# Reshaping an antibody interface against a bacterial protein

The target is a bacterial carboxymuconolactone decarboxylase-like domain-containing protein: MKQTDEEKLKRSRAFLQKLKEARGGKIMDSHRTMGNDPSLVKMFLEQYVNCNKKDVQIPRKYRELIVMAIGMATGTETTMKVHSRLALENGATLDEIFEVIRIIFFTCGVTKLLPILETLDMFEPIDEN

The starting binder is an antibody Fv: VH: QVQLLESGAVLARPGTSVKISCKASGFPYTGLHIHWVKQRPGQGLEWIGGNKPRRGKIMYDPKFQGRVTITADTSTSTVFMELSSLRSEDTAVYYCARALMGDLNYWGQGTLVTVSS VL: DIQMTQSPSSLSASVGDRVTITCKASQDIKSDLSWYQQKPEKAPKSLIYYASNLEDGVPSRFSGSGSGTDYTLTISSLQPEDFATYYCLQSKGKVWTFGGGTKVEIK

Predicted starting complex, target first:
Amino acid sequence: MKQTDEEKLKRSRAFLQKLKEARGGKIMDSHRTMGNDPSLVKMFLEQYVNCNKKDVQIPRKYRELIVMAIGMATGTETTMKVHSRLALENGATLDEIFEVIRIIFFTCGVTKLLPILETLDMFEPIDEN
Amino acid sequence: QVQLLESGAVLARPGTSVKISCKASGFPYTGLHIHWVKQRPGQGLEWIGGNKPRRGKIMYDPKFQGRVTITADTSTSTVFMELSSLRSEDTAVYYCARALMGDLNYWGQGTLVTVSS
Amino acid sequence: DIQMTQSPSSLSASVGDRVTITCKASQDIKSDLSWYQQKPEKAPKSLIYYASNLEDGVPSRFSGSGSGTDYTLTISSLQPEDFATYYCLQSKGKVWTFGGGTKVEIK
Repeated sequence: MKQTDEEKLKRSRAFLQKLKEARGGKIMDSHRTMGNDPSLVKMFLEQYVNCNKKDVQIPRKYRELIVMAIGMATGTETTMKVHSRLALENGATLDEIFEVIRIIFFTCGVTKLLPILETLDMFEPIDEN
Repeated sequence: QVQLLESGAVLARPGTSVKISCKASGFPYTGLHIHWVKQRPGQGLEWIGGNKPRRGKIMYDPKFQGRVTITADTSTSTVFMELSSLRSEDTAVYYCARALMGDLNYWGQGTLVTVSS
Repeated sequence: DIQMTQSPSSLSASVGDRVTITCKASQDIKSDLSWYQQKPEKAPKSLIYYASNLEDGVPSRFSGSGSGTDYTLTISSLQPEDFATYYCLQSKGKVWTFGGGTKVEIK
């Protein structure tokens, strides 16, 4: 199913272009799917700018660790994978990532802990021998 | 800046072995998750093997029939690939690449190995 | 082992054309798929990770999509510098598998 109202499509295309510009020229198919509803893509664009561009105080490394933690708590594998990689690229250490994992374990329990370790495959196991 | 520097081109005879090095520098973290990729002239990319951190072991494509060995020297940030019992079809460029959670995001320049009688 | 079927094996297109390249996996790879560009006599360059996330410095005309077994790389408006061979890679299995490659030639 696809939006067919031309005035709505015109608005959505304009918002999608602005979102593309705000994201460094990159948008995802999920963003294009929002374009079926110009009100939704407008709200998403405004929230994206408010969260990521306006009055940013927290350094990039910690912002990525926070979004990674949200992915861990919600069980969203894509969020976990993308933002753990971005955290590493912005200087996060093994100890910092495991500190976040300990916080998730304490607050969300073992049912979140074990899927995190299965999903994030950059950690090497320690041999008991 | 992140770099993977491979050793120079090799001319080898069938039945012998070759060992290629890949020196890593400029990475923001200490793990050596280096994978090796083969490309024969005019052909596509073939994954050979690499370190898969969660498994704690180096994994290999069985197509190499146990002829490949990947080792690392963490003190020099260097990974090695040894290919034994060389055949004419082993003539190829061999790339090392750094893996980050399944993505080969940095590549060495490639090492040409030529196997001739 | 997970088989990757990449199509087409080659194509010719004009500057400005929309180009679509597909990879199909023999089983669900849960978006553990990356795309690479290789120019003649050069090492491959990573374009896209986790099916749809662009690497830094990759032009926005490149996009990735798909899930499950079916994945697509799209170049929305082909440029002269996009002449290259493109590969997908699945990283879900114990053994990783490249697609067979797609050579893109500019008319």

Binder residues carry H: for the heavy chain or L: for the light chain, and target residues have no prefix. Numbering is sequential along each chain and follows no antibody convention.

The site includes a helical stretch from Thr78 to Glu89, bearing the positive Lys81 and Arg85, and a loop around Lys26 and Met28. Another stretch, from Leu117 to Pro125, mixes acidic and hydrophobic side chains.

Every structure here, and every gain, loss or tie, is computed rather than measured. Each variant is built on the best design so far, the baseline, and compared with it.

## 1. H:N51Q/H:P53E/L:Y50H

This variant lengthens H:Asn51 and makes H:Pro53 acidic in CDR-H2, while histidine replaces L:Tyr50 in CDR-L2. The starting binder cannot be placed reliably on the target, so its contacts are unknown. With these substitutions, the complex is predicted to be less stable. The variant's placement is also uncertain, leaving the loss unexplained.

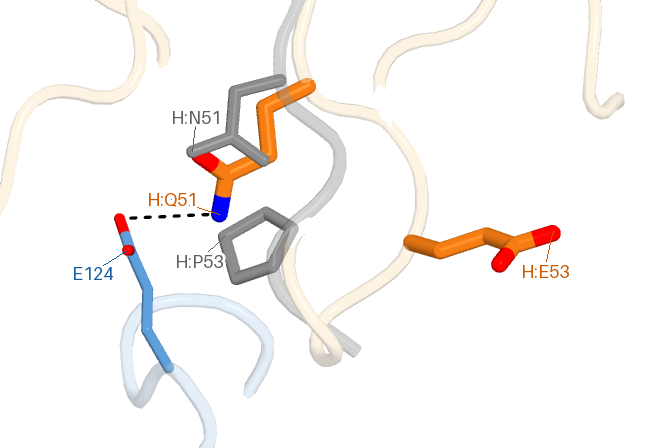
H:P53E/H:N51Q near Glu124, with the old binder overlaid on the new pose, old side chains in gray, new ones in orange and target residues in blue. In every panel, a dashed line is a polar contact in that particular model; a bond that most other predictions lack is treated as absent in the text.

## 2. H:R54K/L:S52D

H:Arg54 in CDR-H2 keeps its positive charge as lysine, and L:Ser52 in CDR-L2 becomes acidic. Neither has known partners. After these substitutions, the binder shows parity with the baseline in predicted affinity. No dependable pose emerges, and neither change is kept.

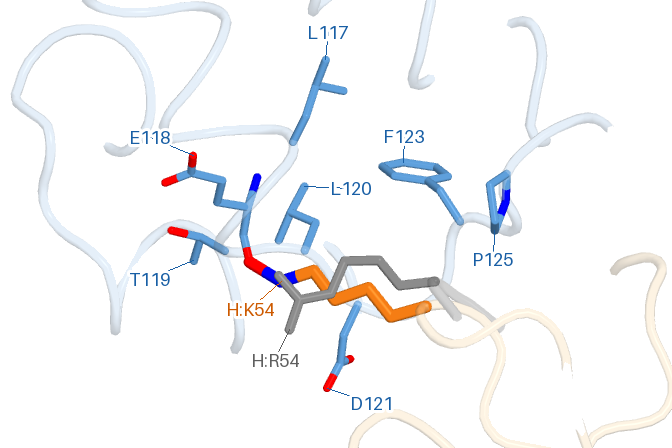
H:R54K beside the target stretch containing Leu117, Glu118 and Asp121.

## 3. L:K30Y/L:E55F

Aromatic rings replace two charged residues whose contacts are unknown, L:Lys30 in CDR-L1 and L:Glu55 in CDR-L2. According to the prediction, this variant binds worse than the baseline. Without a trustworthy structure, the cost of removing charges cannot be told from that of adding bulk.

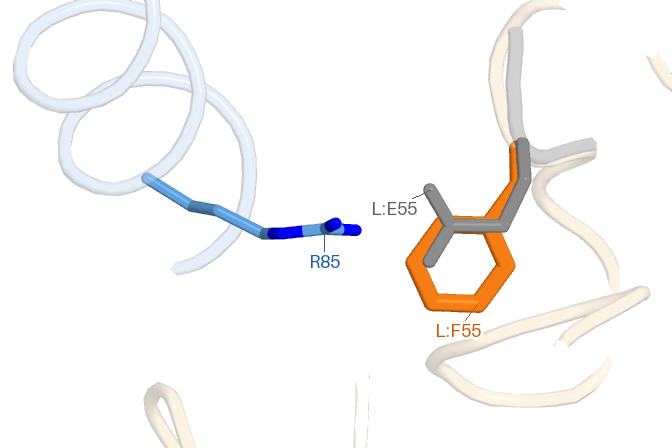
L:E55F with the target's Arg85.

## 4. H:R54S/H:G56P

In the still unplaced CDR-H2, H:Arg54 shrinks to serine and the flexible H:Gly56 becomes a rigid proline. If both substitutions are made, binding is expected to be comparable. The pose remains unresolved, and the baseline stays.

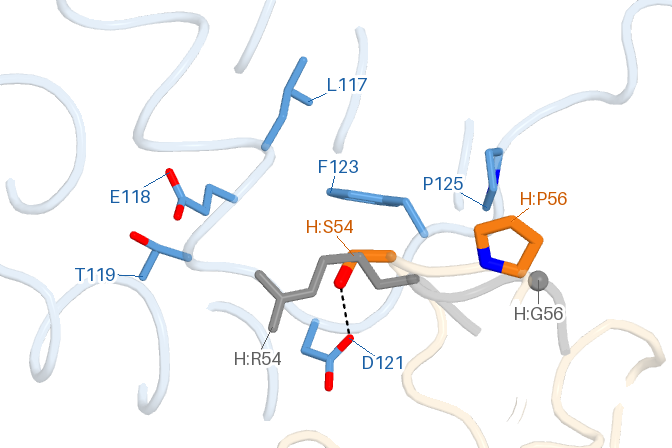
H:R54S/H:G56P near Glu118, Asp121, Phe123 and Pro125.

## 5. H:L100N/L:Y50S

H:Leu100 in CDR-H3 becomes polar and L:Tyr50 loses its ring, with no partners yet assigned to either. Assuming the binder acquires both changes, the modelled complex is less stable. Lost hydrophobic surface is a plausible cause, but there is no reliable pose to support it.

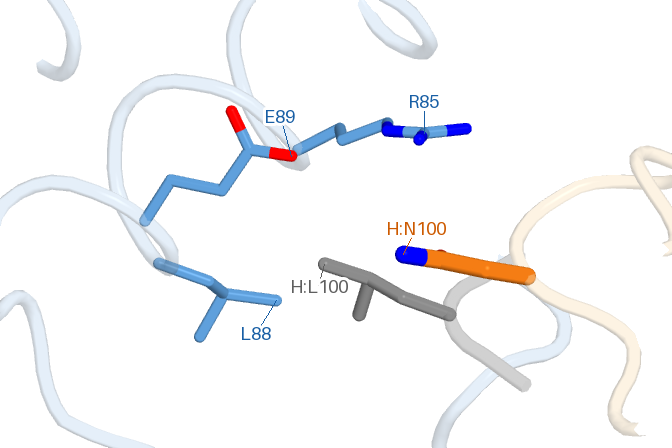
H:L100N beside Arg85, Leu88 and Glu89.

## 6. H:N105R/L:Y49F/L:N53S

H:Asn105 in CDR-H3 gains a positive charge, the framework's L:Tyr49 loses its hydroxyl, and L:Asn53 in CDR-L2 shortens. Their original contacts are undetermined. After these substitutions, the binder shows a predicted loss in affinity. No contacts can be read to explain it, and the starting design remains the baseline.

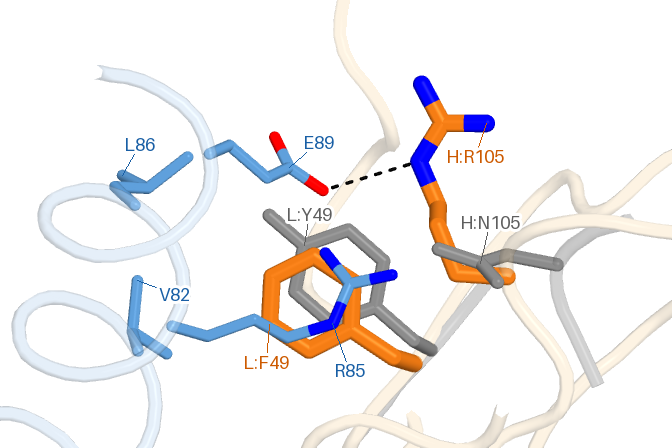
L:Y49F/H:N105R with Val82, Arg85, Leu86 and Glu89.

## 7. H:R54K/L:V95F

Lysine again replaces H:Arg54, now with phenylalanine for L:Val95 in CDR-L3. What the old residues touch is still unknown. According to the prediction, this variant binds no differently from the baseline.

It does yield a readable pose. H:Lys54 forms a salt bridge with Glu118, hydrogen-bonds to the backbones of Leu117 and Glu118, and lies against Glu118 and Asp121. L:Phe95 finds no consistent partner. Attractive contacts alone do not establish an improvement, and the baseline stays.

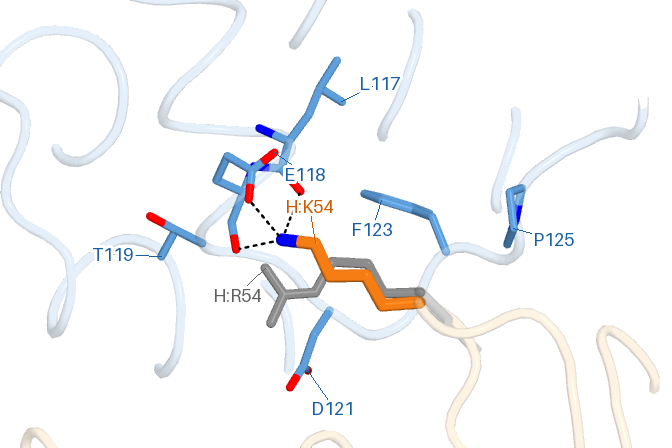
H:R54K among Leu117, Glu118 and Asp121.

## 8. H:H33T/L:K92R

H:His33 in CDR-H1 becomes the smaller threonine, and L:Lys92 in CDR-L3 becomes arginine. Neither has defined contacts in the baseline. If both changes are made, binding is expected to be better.

L:Arg92 forms a salt bridge with Glu77, though it also sits near the positive Lys81. H:Thr33 has no lasting contact with the target. The salt bridge may help, or threonine may act indirectly on loop shape. Both substitutions enter the baseline.

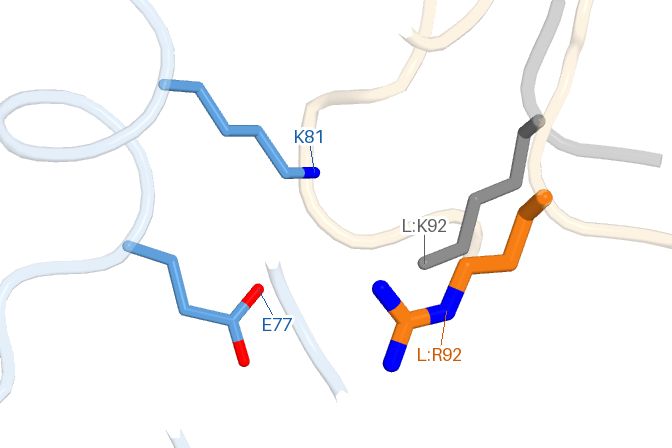
L:K92R with Glu77 and Lys81.

## 9. H:P53A/L:K30N

In the new baseline, H:Pro53 rests against Asp121 and Met122, while L:Lys30 has no regular partner. With alanine and asparagine in their places, the complex is predicted to be about as stable as before.

H:Ala53 only grazes Asp121, as L:Asn30 does Glu77. H:Arg54 loses some contacts, but H:Lys52 gains a salt bridge with Glu124 and H:Met101 meets Arg85. These shifts may cancel out, and the variant is set aside.

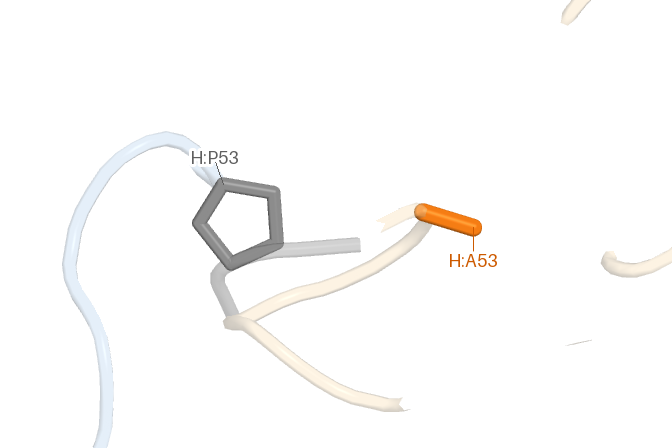
H:P53A, with the old binder overlaid on the new pose and no target residue near enough to draw.

## 10. H:L100F/L:S52A

H:Leu100, which lies against Arg85, becomes phenylalanine. L:Ser52, which brushes Met28, becomes alanine. After these substitutions, the binder shows a predicted gain in affinity over the baseline.

H:Phe100 reaches both Arg85 and Leu88, and its backbone hydrogen-bonds to Arg85, as does that of H:Met101. L:Ala52 still only brushes Met28. A closer fit of CDR-H3 to the helix is the likelier explanation, although neither change is tested alone. Both are carried forward.

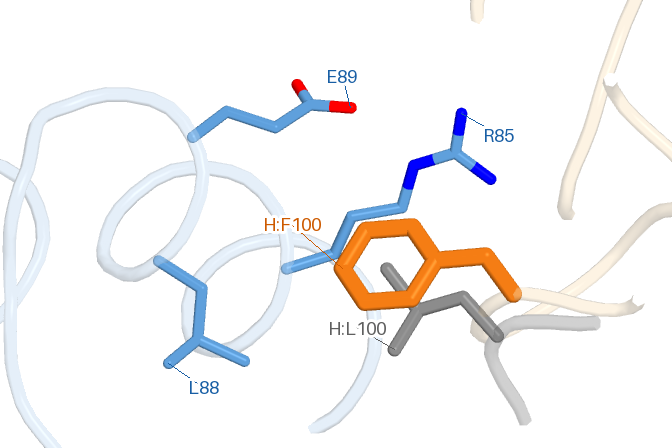
H:L100F beside Arg85, Leu88 and Glu89.

## 11. H:F100Y/H:M101D

H:Phe100, on Arg85 and Leu88, gains a hydroxyl. H:Met101, nestled against Ser84, Arg85 and Met122, becomes aspartate. According to the prediction, this variant binds far worse than the baseline.

H:Tyr100 keeps the ring's packing and adds Met122. H:Asp101, however, loses the methionine's contacts and brings a negative charge near Asp121. Trading nonpolar packing for repulsion probably accounts for much of the damage, though tyrosine may contribute.

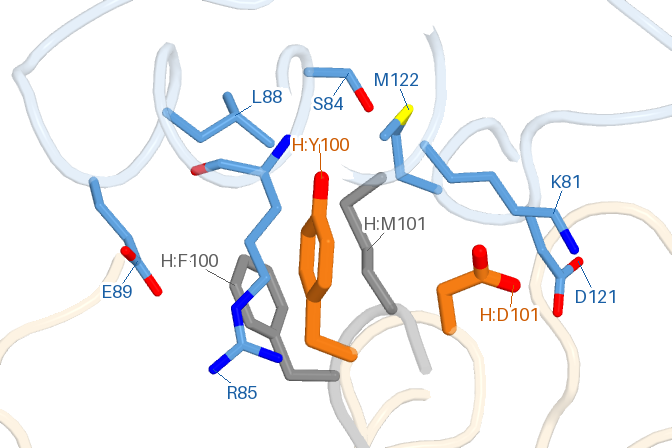
H:F100Y/H:M101D with Ser84, Arg85, Leu88, Asp121 and Met122.

## 12. H:R54K/L:K30E/L:Y49W

H:Arg54 lies along Glu118 and Asp121 and makes backbone-to-backbone hydrogen bonds with Asp121 and Phe123. The backbone of L:Lys30 bonds to Lys81, and L:Tyr49 leans on Arg85. If they become lysine, glutamate and tryptophan, binding is expected to be much poorer.

H:Lys54 gains a salt bridge with Glu118 but loses the backbone pairing. L:Glu30 sits near the like-charged Glu77. L:Trp49 adds contact with Val82, while H:Phe100 and H:Met101 lose their backbone bonds to Arg85. Charge repulsion and crowding around Arg85 could both be responsible.

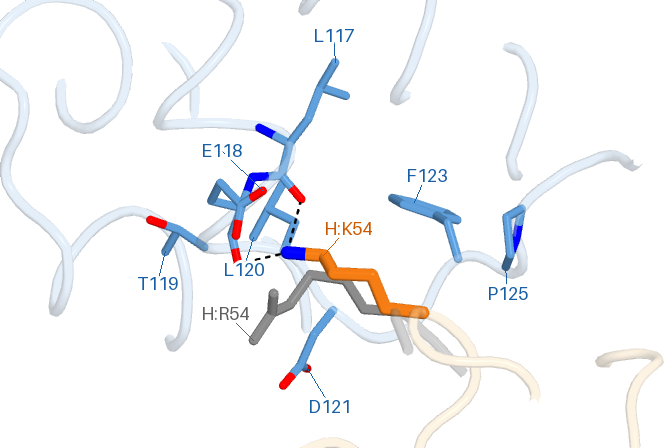
H:R54K near Leu117, Glu118, Asp121 and Phe123.

## 13. H:R54K/H:F100Y

Two conservative changes recur together, at H:Arg54 on the stretch around Asp121 and at H:Phe100 on Arg85 and Leu88. Assuming the binder acquires both, the modelled complex is less stable.

H:Lys54 again exchanges backbone pairing for a salt bridge with Glu118, and H:Tyr100 holds Arg85 but loses Leu88. Either loss could matter. Since earlier variants containing H:R54K tie with the starting design, any cost of lysine may depend on its surroundings. The baseline is still variant 10.

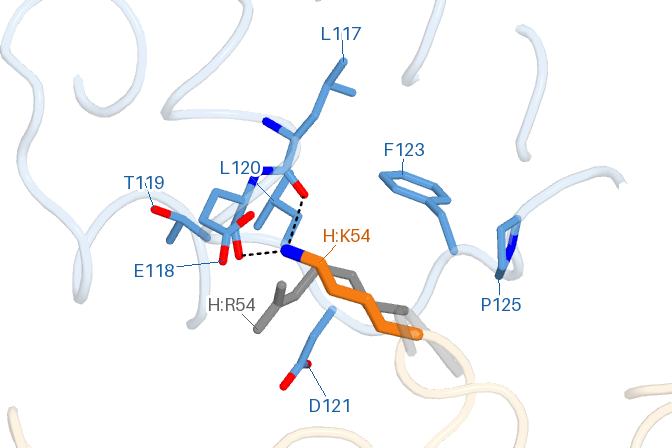
H:R54K alongside Glu118, Asp121 and Phe123.

## 14. H:F100L/H:G102L/L:L54W

H:Phe100, on Arg85 and Leu88, reverts to leucine. H:Gly102, which just skims Arg85, also becomes leucine, and L:Leu54, against Lys26, becomes tryptophan. After these substitutions, the binder shows a gain in computed affinity.

L:Trp54 spans Lys26 and Met28, and the backbone of L:Val58 gains a hydrogen bond to Lys26. H:Leu100 contacts Arg85 and Glu89, while H:Leu102 scarcely reaches Asp121. A broad ring suits the long aliphatic portions of lysine and methionine, which may explain the gain, but the CDR-H3 changes could share in it. All three are kept.

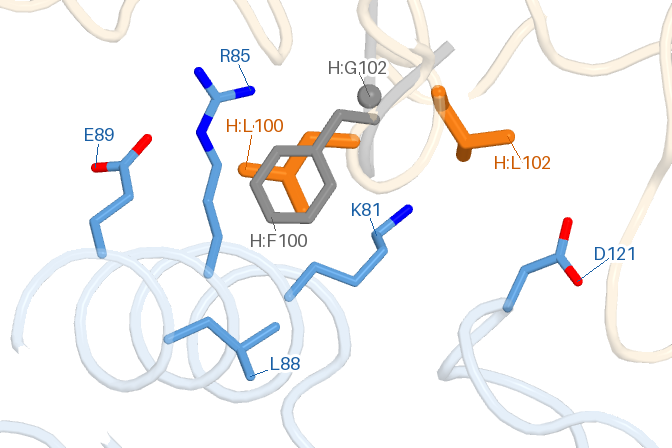
H:F100L/H:G102L with Lys81, Arg85, Leu88, Glu89 and Asp121.

## 15. H:G56Y/L:Y50R/L:R92L

H:Gly56 lightly touches Pro125, L:Tyr50 covers Lys81 and Val82, and L:Arg92 pairs with Glu77 near Lys81. They become tyrosine, arginine and leucine. According to the prediction, this variant binds worse than the baseline.

H:Tyr56 settles against Pro125, but nearby H:Arg54 loses backbone bonds to Asp121 and Phe123. L:Arg50 hydrogen-bonds to Thr78, yet gives up Val82 and puts positive charge against Lys81. L:Leu92 makes no persistent contact. Repulsion at Lys81 and a disturbed CDR-H2 are both plausible causes, and nothing is retained.

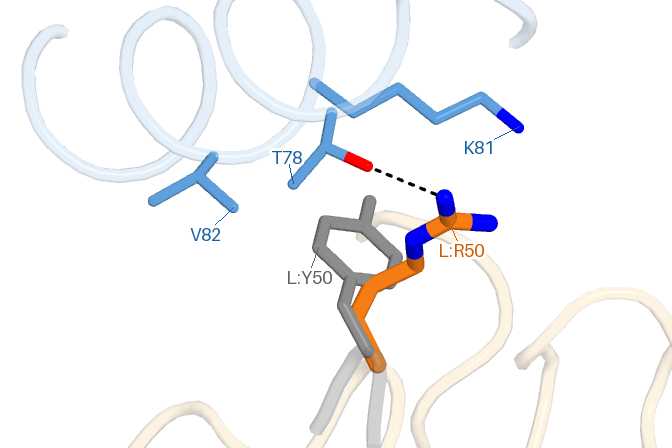
L:Y50R beside Thr78, Lys81 and Val82.

## 16. L:R92I

Isoleucine replaces L:Arg92, which is salt-bridged to Glu77 but close to the like charge of Lys81. If this single substitution is made, binding is expected to be better.

L:Ile92 has no stable contact with the target, but H:Leu102 now meets Lys81 and L:Tyr50 reaches Thr78. H:Arg54 loses its backbone bond with Phe123. Removing positive charge near Lys81 may let neighbouring loops settle, outweighing the lost salt bridge. If so, the other changes in variant 15 may mask a similar benefit from leucine. The substitution is kept.

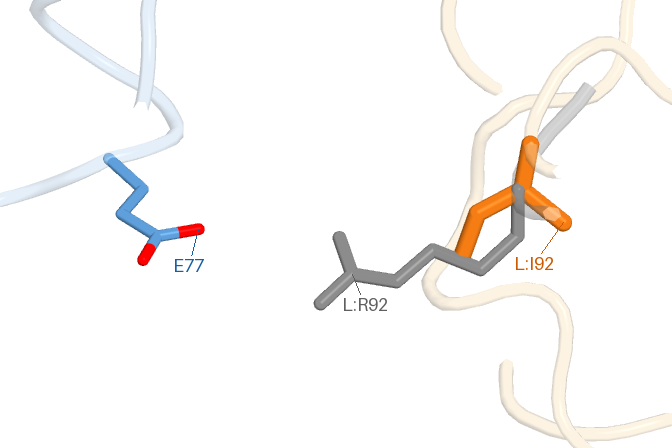
L:R92I with the target's Glu77.

## What this target wants from a binder

The best design overall is variant 16: VH: QVQLLESGAVLARPGTSVKISCKASGFPYTGLTIHWVKQRPGQGLEWIGGNKPRRGKIMYDPKFQGRVTITADTSTSTVFMELSSLRSEDTAVYYCARALMLDLNYWGQGTLVTVSS VL: DIQMTQSPSSLSASVGDRVTITCKASQDIKSDLSWYQQKPEKAPKSLIYYAANWEDGVPSRFSGSGSGTDYTLTISSLQPEDFATYYCLQSIGKVWTFGGGTKVEIK

It carries H:H33T/H:G102L/L:S52A/L:L54W/L:K92I relative to the start and is predicted to bind far better, although its modelled interface is only moderately certain.

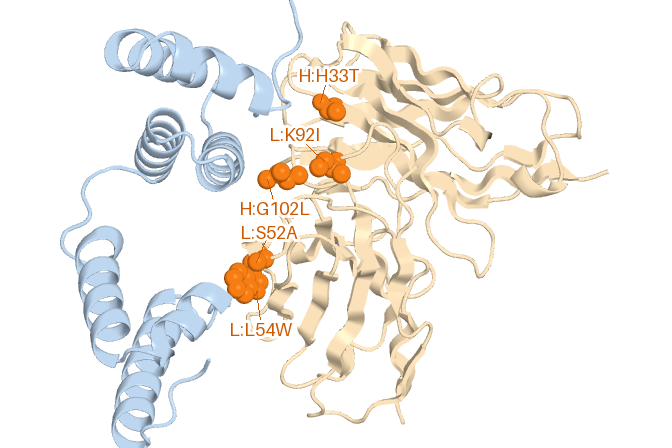
The whole final complex, with the target in pale blue, the binder in pale orange and side chains that differ from the start as orange spheres.

The predictions favor hydrophobic side chains around the long stems of Lys81 and Arg85. H:Leu100, H:Met101 and H:Leu102 supply them, and the first two also offer backbone hydrogen bonds to Arg85. Phenylalanine is accommodated at H:100 as well. L:Tyr49 and L:Tyr50 add aromatic packing, L:Asn53 meets Val82, and the acidic H:Asp103 and L:Glu55 pair with Arg85.

On one flank, the models favor H:Pro53 against Met122 and H:Arg54 along Glu118 and Asp121, though both can be replaced in some variants without a net loss. On the other, they favor a large aromatic at L:54 over Lys26 and Met28, supported by the framework's L:Val58 and L:Ser60. The only preference tested in isolation is for uncharged isoleucine over arginine at L:92.

The predictions argue against introducing like charges, such as an acid at H:101 near Asp121, an acid at L:30 near Glu77, or a base at L:50 near Lys81. Every variant that removes L:Tyr50 or puts asparagine or tyrosine at H:100 also fares worse. These warnings come from combined substitutions, so each remains an inference.